The target is a nitrate reductase, or possibly one domain of it, from a bacterium of uncertain placement within the Hyphomicrobiales. The site in question consists mostly of β-strands and their adjoining loops.

Target sequence: MGLFSLGRRREPRNAELSRRIAAEVRTLLELAEEDAVSISQIDCGDAACAGGAETIILVMRKGQRTKAAKIPKAMHLVEDGDIEAGLKVLR

The starting binder was a 114-residue nanobody (VHH): QVQLVESGGGLVQAGGSLRLSCAASGSTISDALVGWYRQAPGKQRELVAAINSRNGTDYADSVKGRFTLSRDNAKNTVYLQMNSLKPEDTAVYYCNVIGDEQYWGQGTQVTVSS

Folding the sequences together gives this model.
């Protein structure tokens, strides 16, 4: 294979999805620039978890205890309504 | 009243091992999502490893292959076995339990010297 490869690099799907979810969380909670959001996915192994996984949202506000919420869905299935439902424990 | 007690932190040389414990009292963790998080000075708290009620586990990329999470429901405890420790693993490690309600432990310091 001697042809030059254009080599398009694609971000991992979960990284792109986590950025989308984090941006929505920042908007809905009106987080300050110094506040942090982390989005993670963990295998569920239960058919009740859509897509076989759960999504964990971590919110760190300066000077406050870190808060976490879980959504019983894989990241690619998380919708804005799911994020809004989780906001109660994150506010 | 639910309490989470982390233990097992300390000072260890690079390449060494530690086992962290998160013991819950006042509520069972068998139906809960349990996570280990860490925070180094000046950095965001990050998820290290988590285990759900069905023993499904997930790990941060930086610790895969080195850290192992397990649950002992009879002791109401979750363990994080940390092998091949590196200086960049230095942080306060926190246990988080999400069941009907959410709880955090007080944190245990892990320091890895070179």
């Amino acid at each position: 294979m001697g042809l030059f490869s254009l080599g398009r690099r694609r971000e991992p799907r979960n990284a792109e999805l986590s950025r989308r979810i984090a941006a929505e969380v920042r908007t809905l909670l009106e987080l300050a620039e110094e506040d942090a959001v982390s989005i993670s996915q963990i295998d569920c192994g239960d058919a009740a978890c859509a897509g076989g996984a759960e999504t964990i949202i971590l919110v760190m506000r300066k000077g406050q205890r870190t808060k976490a919420a879980k959504i019983p869905k894989a990241m690619h299935l998380v919708e804005d309504g799911d994020i809004e439902a989780g906001l109660k424990v994150l506010r | 009243q639910v309490q989470l007690v982390e233990s097992g932190g300390g000072l260890v040389q690079a390449g060494g091992s530690l086992r962290l414990s998160c013991a819950a009292s006042g509520s069972t963790i068998s139906d809960a999502l349990v996570g280990w998080y860490r925070q180094a000075p000046g950095k965001q708290r990050e998820l290290v490893a988590a285990i759900n009620s069905r023993n499904g586990t997930d790990y941060a990329d930086s610790v895969k292959g080195r850290f192992t999470l397990s649950r002992d429901n009879a002791k109401n405890t979750v363990y994080l076995q940390m092998n091949s420790l590196k200086p960049e693993d230095t942080a306060v490690y926190y246990c988080n339990v999400i069941g009907d309600e959410q709880y955090w432990g007080q944190g245990t310091q892990v320091t890895v010297s070179s």

Numbering runs sequentially along each chain, with no antibody scheme applied. All structures and outcomes here were computed, and none was confirmed by experiment. Each change was made on the best design so far, which I call the template. The first template was the starting nanobody, which could not be placed reliably on the target.

## Design 1: position 56

Tyrosine went in place of Gly56 in the binder's CDR2, where no contacts could yet be assigned. Built from the template, this variant was predicted to be neither a stronger nor a weaker binder. Its placement remained uncertain, leaving nothing structural to interpret, and the change was not kept.

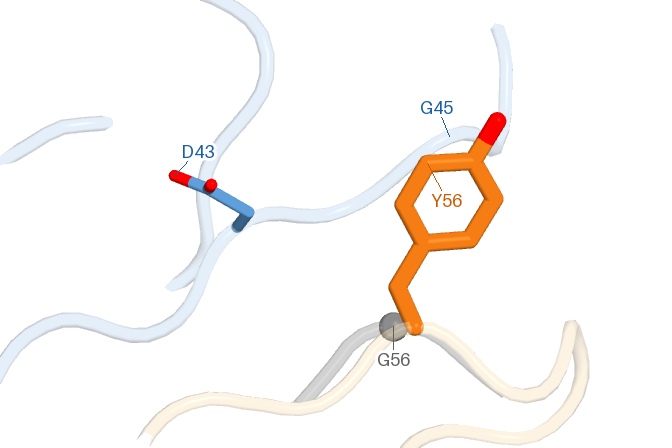
Tyrosine in place of Gly56 near target Asp43 and Gly45, with the old residue gray, the new one orange and target residues blue. Each close-up shows one of several predicted models, with close polar atoms joined by dashes; the description keeps to bonds found in a majority of the models.

## Design 2: position 58

Isoleucine went in place of Asp58, another CDR2 residue with no assignable partners. The predicted grip on the target was tighter than before. The nanobody now had a defined position, with Ile58 resting against target Ile42. An aliphatic side chain probably suits that neighbor better than a carboxylate, which is costly to shield from water. This design became the template.

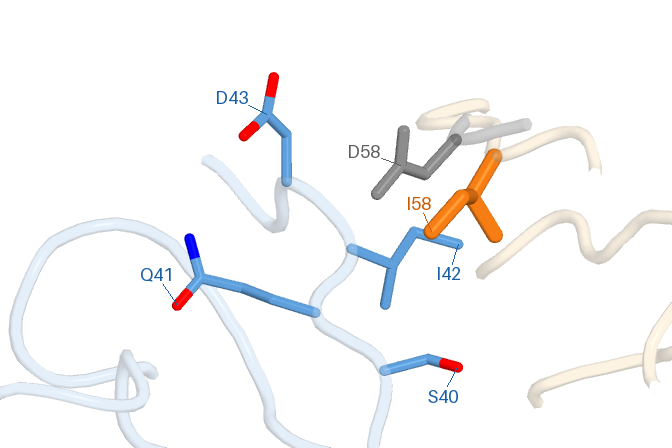
Isoleucine in place of Asp58, with target Ser40, Gln41, Ile42 and Asp43.

## Design 3: position 56

Tyrosine again went in place of Gly56, which now grazed target Ile42 and Asp43. One would expect this variant to bind more tightly than the template. The ring lay along target Asp43, Cys44 and Gly45. Elsewhere, binder Gln102 gained packing and a hydrogen bond to the backbone at target Val89, while binder Arg54 left target Asp46.

The ring likely covers surface that glycine cannot reach. Since the same change did nothing earlier, its benefit apparently depended on Ile58. Tyr56 was carried forward.

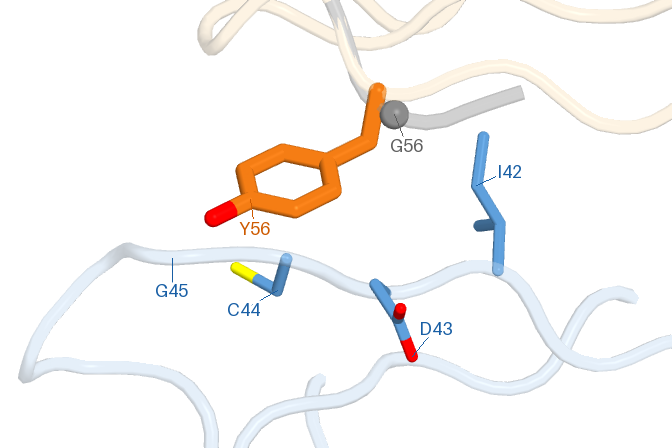
Tyrosine in place of Gly56, with target Ile42, Asp43, Cys44 and Gly45.

## Design 4: position 98

Valine went in place of Ile98, a CDR3 residue lying against target Ala68, Ala69 and Lys70. The modeled complex suggested that this loosened binding. Valine kept only the Lys70 contact, and packing was also lost between binder Arg54 and target Cys44 and between binder Gln102 and target Val89. Being one carbon shorter, valine probably covered too little of the strand. Ile98 stayed.

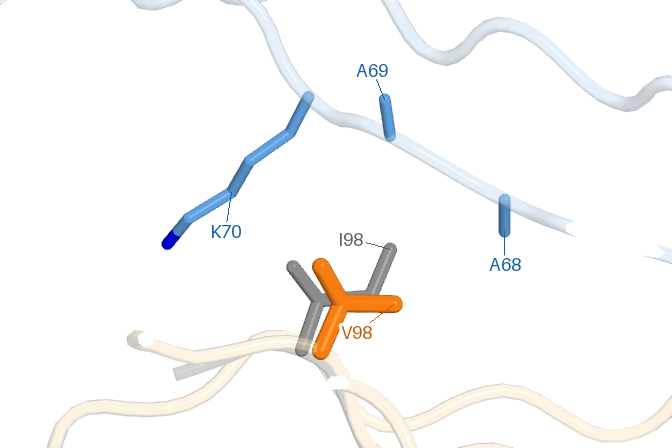
Valine in place of Ile98, with target Ala68, Ala69 and Lys70.

## Design 5: position 51

Leucine went in place of Ile51 in CDR2, which only brushed target Ile42. Predicted affinity stayed at the template's level. Leucine was equally peripheral, which may be why the different branching mattered little. Binder Ile98 and Gln102 stopped packing against target Ala69 and Val89, respectively, at no evident cost. The template was unchanged.

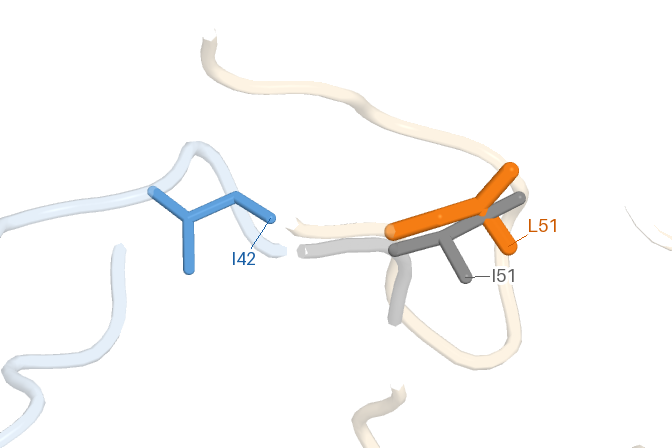
Leucine in place of Ile51, with target Ile42.

## Design 6: position 33

Lysine went in place of Leu33, a CDR1 residue nestled against target Ile42, Ile56 and Lys70. This variant's computed binding was far weaker than the template's, and no reliable complex emerged. Lysine would plausibly put a positive charge among hydrophobic side chains and near the like charge of target Lys70. Leu33 was kept.

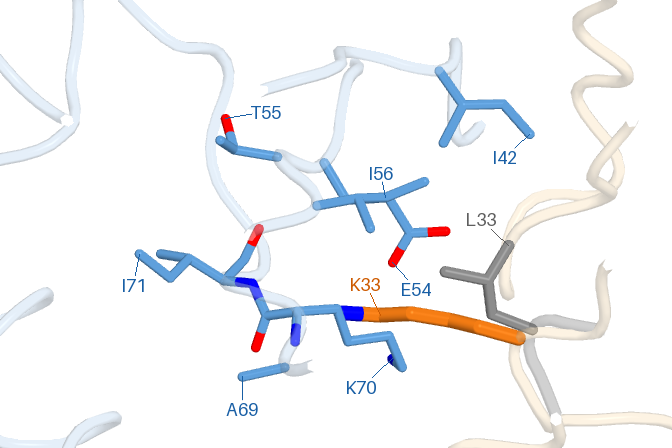
Lysine in place of Leu33, overlaid on the template's pose, with target residues including Ile42, Glu54, Ile56 and Lys70.

## Design 7: position 52

Leucine went in place of Asn52 in CDR2. The asparagine touched target Ile42 and hydrogen-bonded to target Glu54 and the backbone of target Asp43. The resulting variant was predicted to be a much weaker binder than the template, with no dependable placement. Leucine is close to asparagine in size, but its side chain cannot form hydrogen bonds, so the missing amide is the likely cause. The change was dropped.

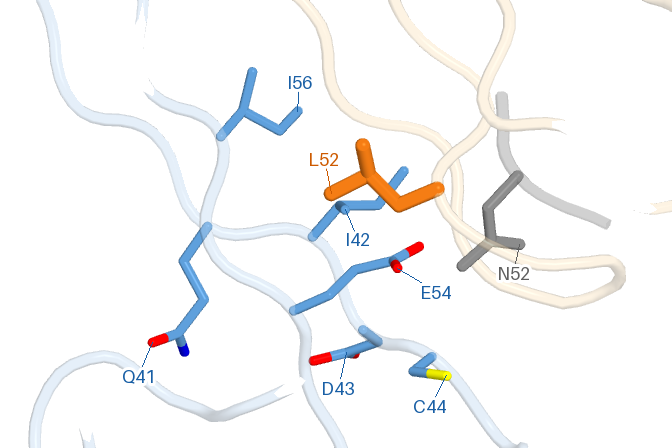
Leucine in place of Asn52, overlaid on the template's pose, with target residues including Ile42, Asp43 and Glu54.

## Design 8: position 57

Methionine went in place of Thr57, a CDR2 residue in marginal contact with target Ile42. The modeled grip was no tighter or looser than before. Methionine also only skimmed Ile42, so its extra length seemingly found no use, and Thr57 stayed.

Binder Arg54 and Gln102 lost their packing against target Cys44 and Val89. The same losses accompanied valine at position 98, which suggests that the setback there came from position 98 itself.

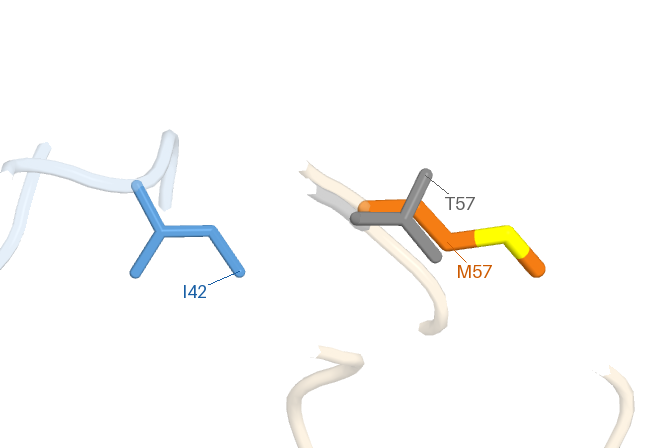
Methionine in place of Thr57, with target Ile42.

## Design 9: position 56

Phenylalanine went in place of Tyr56, whose ring covered target Asp43, Cys44 and Gly45. One would expect this variant to bind just as tightly as the template. Phenylalanine covered the same residues, implying that the ring mattered more than the hydroxyl. Binder Arg54 lost its packing against target Cys44, and binder Gln102 its hydrogen bond to the target's Val89 backbone. The template kept tyrosine.

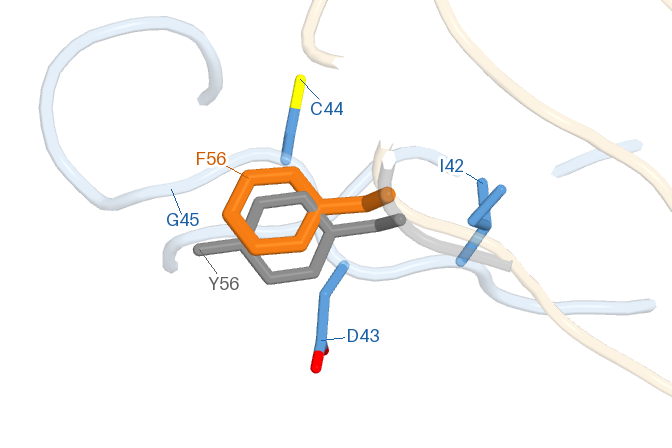
Phenylalanine in place of Tyr56, with target Ile42, Asp43, Cys44 and Gly45.

## Design 10: position 33

Aspartate went in place of Leu33, the CDR1 neighbor of target Ile42, Ile56 and Lys70. Modeling suggested that this greatly loosened binding, and the nanobody could no longer be positioned with confidence. Any attraction to Lys70 evidently did not compensate. With both charges faring badly here, the simplest reading is that the target's isoleucines need a nonpolar partner. Leu33 remained.

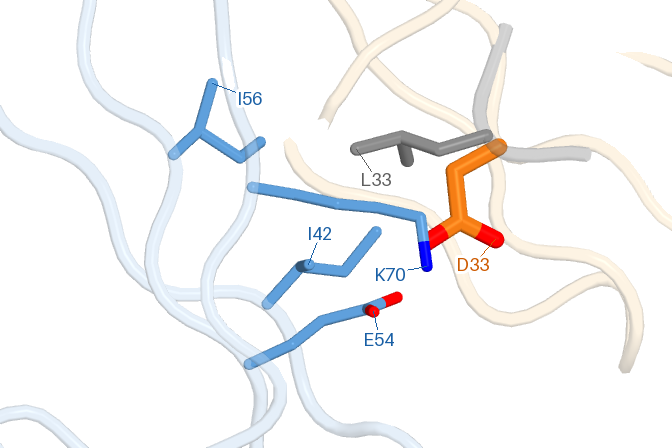
Aspartate in place of Leu33, overlaid on the template's pose, with target Ile42, Glu54, Ile56 and Lys70.

## Design 11: position 98

Glutamine went in place of Ile98, which spanned target Ala68, Ala69 and Lys70. Predicted affinity fell sharply from that of the template, and the binding arrangement became uncertain. Glutamine is long enough, so polarity is the likelier problem: its amide would be a poor match for alanines and the hydrocarbon stem of a lysine. The change was discarded.

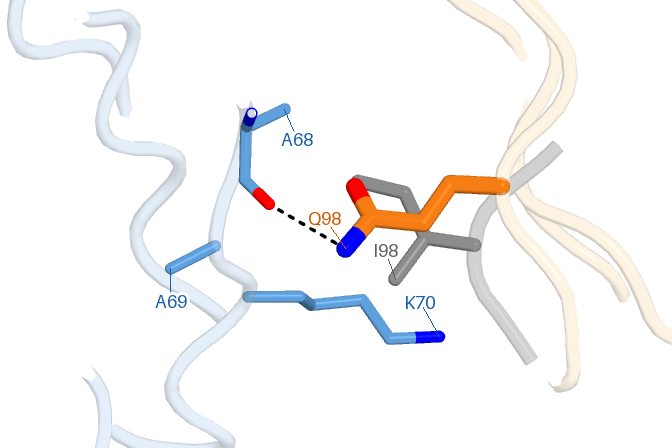
Glutamine in place of Ile98, with target Ala68, Ala69 and Lys70.

## Design 12: position 98

Methionine went in place of Ile98, facing the same target stretch from Ala68 to Lys70. This variant's computed binding was on par with the template's. Methionine preserved those contacts, while binder Arg45 picked up target Met60 and binder Gln102 lost its hold on target Val89. Taken with valine and glutamine, this suggests that the position needs both hydrophobicity and sufficient reach. Ile98 stayed in the template.

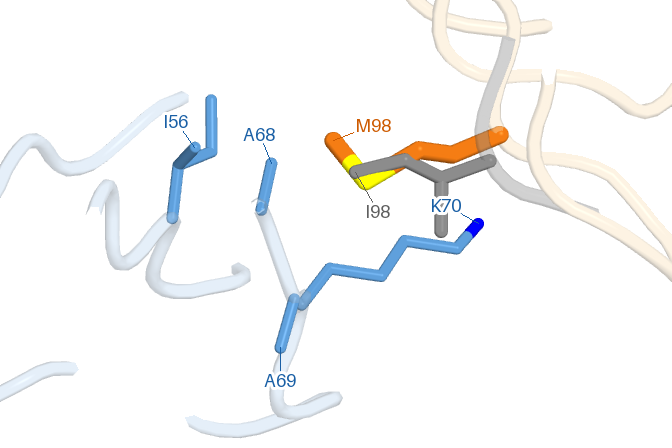
Methionine in place of Ile98, with target Ile56, Ala68, Ala69 and Lys70.

## Design 13: position 102

Valine went in place of Gln102 in CDR3. The glutamine lay against target Ala68 and Val89 and hydrogen-bonded to the backbone of each. Set against the template, the variant was predicted to be by far the stronger binder.

Val102 sat against target Thr66, and contacts changed across the interface. In the binder's framework, Gln44 gained hydrogen bonds to the backbone of target Glu33 and Asp35, and Arg45 moved from target Thr66 to Met60. Binder Leu33 lost contact with target Lys70, and binder Asn52 lost its hydrogen bond to target Glu54.

The compact, β-branched valine may have let the nanobody settle with its framework better engaged, in which case much of the gain arose away from the changed residue. This design became the template.

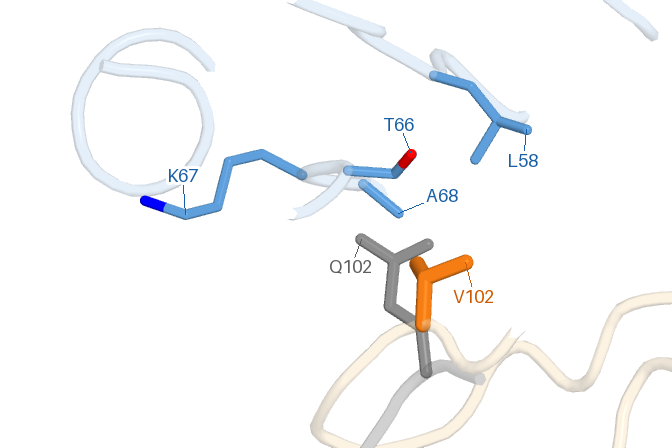
Valine in place of Gln102, with the previous binder overlaid on the new pose beside target Leu58, Thr66, Lys67 and Ala68.

## Design 14: position 52

Methionine went in place of Asn52, which still touched target Ile42 and hydrogen-bonded to the target's Asp43 backbone. The predicted grip was far looser than before, with no trustworthy placement. A flexible nonpolar side chain thus fared as leucine had, again pointing to a need for that hydrogen bond. Asn52 was retained.

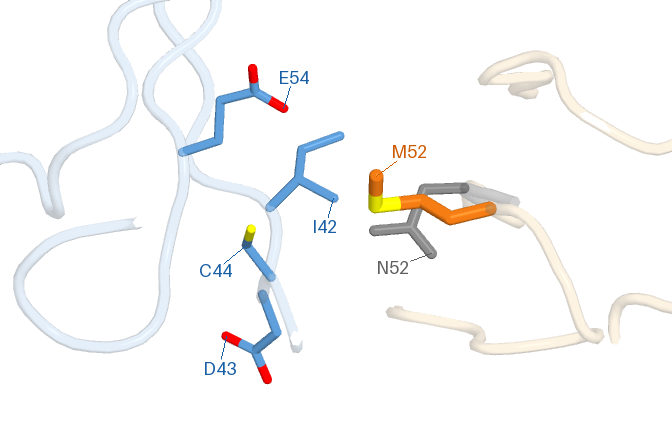
Methionine in place of Asn52, with target Ile42, Asp43, Cys44 and Glu54.

## Design 15: position 52

Tryptophan went in place of Asn52, the binder's partner for target Ile42 and the Asp43 backbone. One would expect this variant to bind much more weakly than the template. It gave no convincing complex. The indole can donate a hydrogen bond, but it is probably too bulky to do so from where the small amide sat. The template stayed as it was.

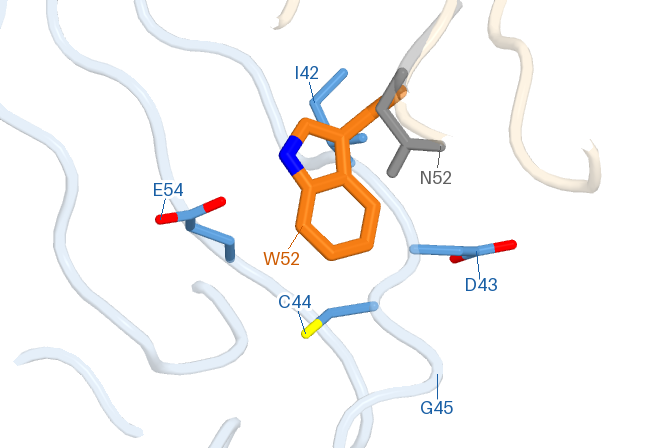
Tryptophan in place of Asn52, with target Ile42 through Gly45 and Glu54.

## Design 16: position 56

Phenylalanine went in place of Tyr56, this time in the template carrying Val102, where tyrosine still lay over target Asp43, Cys44 and Gly45. The modeled complex suggested essentially no change in binding. Phenylalanine made the same contacts, so the hydroxyl looked dispensable in this setting too. Tyr56 stayed.

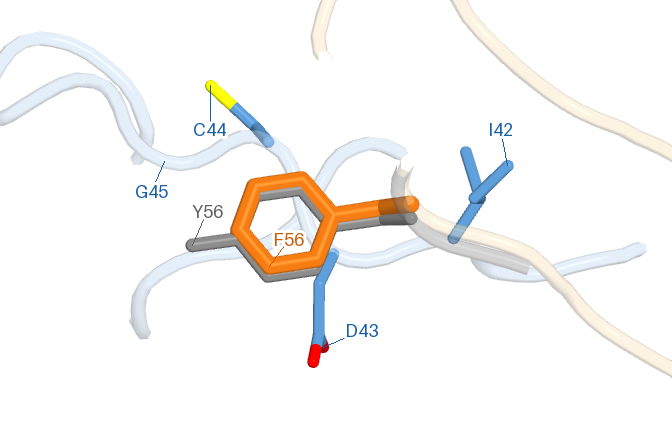
Phenylalanine in place of Tyr56, with target Ile42 through Gly45.

## Design 17: position 101

Glutamine went in place of Glu101, a CDR3 residue that formed a salt bridge with target Arg65. Predicted affinity was retained, although glutamine made only glancing contact with the arginine. The salt bridge may have contributed little overall, as often happens when water competes for both charges. The change was not adopted.

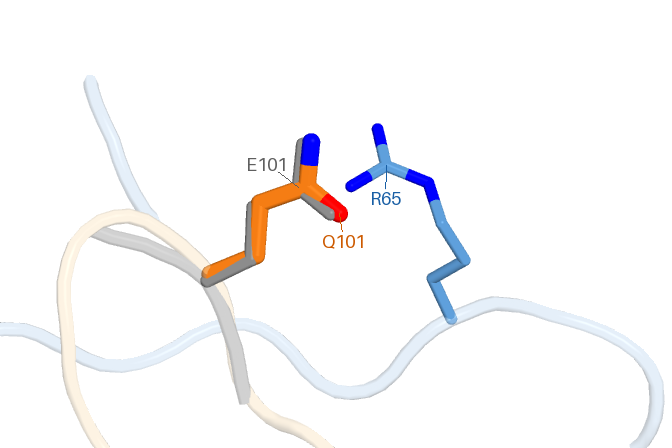
Glutamine in place of Glu101, with target Arg65.

## What the target wants from a binder

The best design overall was design 13, carrying isoleucine in place of Asp58, tyrosine in place of Gly56 and valine in place of Gln102. It had a confidently modeled interface and was predicted to bind far better than the starting nanobody.

Final sequence: QVQLVESGGGLVQAGGSLRLSCAASGSTISDALVGWYRQAPGKQRELVAAINSRNYTIYADSVKGRFTLSRDNAKNTVYLQMNSLKPEDTAVYYCNVIGDEVYWGQGTQVTVSS

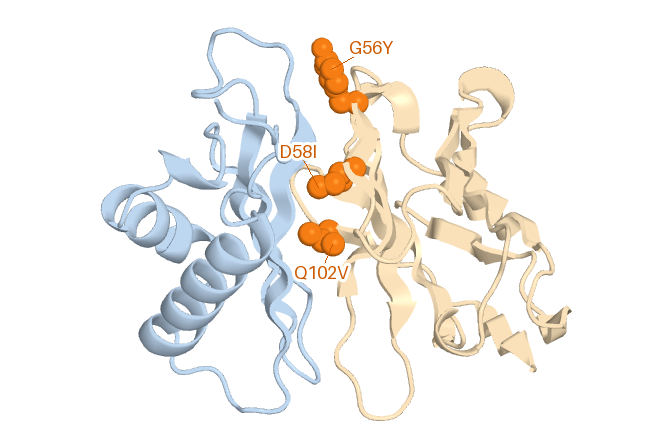
The whole final complex, with the target pale blue, the binder pale orange and the changed side chains Tyr56, Ile58 and Val102 as orange spheres.

Along the target stretch from Gln41 to Gly45, the predictions favored a CDR2 with a hydrophobic residue at 58, an aromatic ring at 56 (tyrosine or phenylalanine) and asparagine at 52 to bond with the Asp43 backbone. Binder Arg54 also hydrogen-bonded to the backbone of target Gly45.

Across the neighboring target surface, they favored nonpolar binder residues: leucine at 33, isoleucine or methionine at 98, and valine at 102. In the final model, Leu33 met target Ile56 and Val102 met target Thr66, while Ile98 lay against target Leu58 and made a backbone hydrogen bond to target Lys70.

The binder's framework took part as well. Tyr37, Arg45 and Trp104 together covered target Leu58, Met60 and Thr66, and Gln44 hydrogen-bonded to target Arg26 and the backbone of Glu33 and Asp35. These positions were never varied, so their preferences remain untested.

The changes tried at binder positions 51, 57 and 101 made little difference. The predictions argued against a charge at 33, a nonpolar or bulky replacement for Asn52, and a shorter or polar side chain at 98.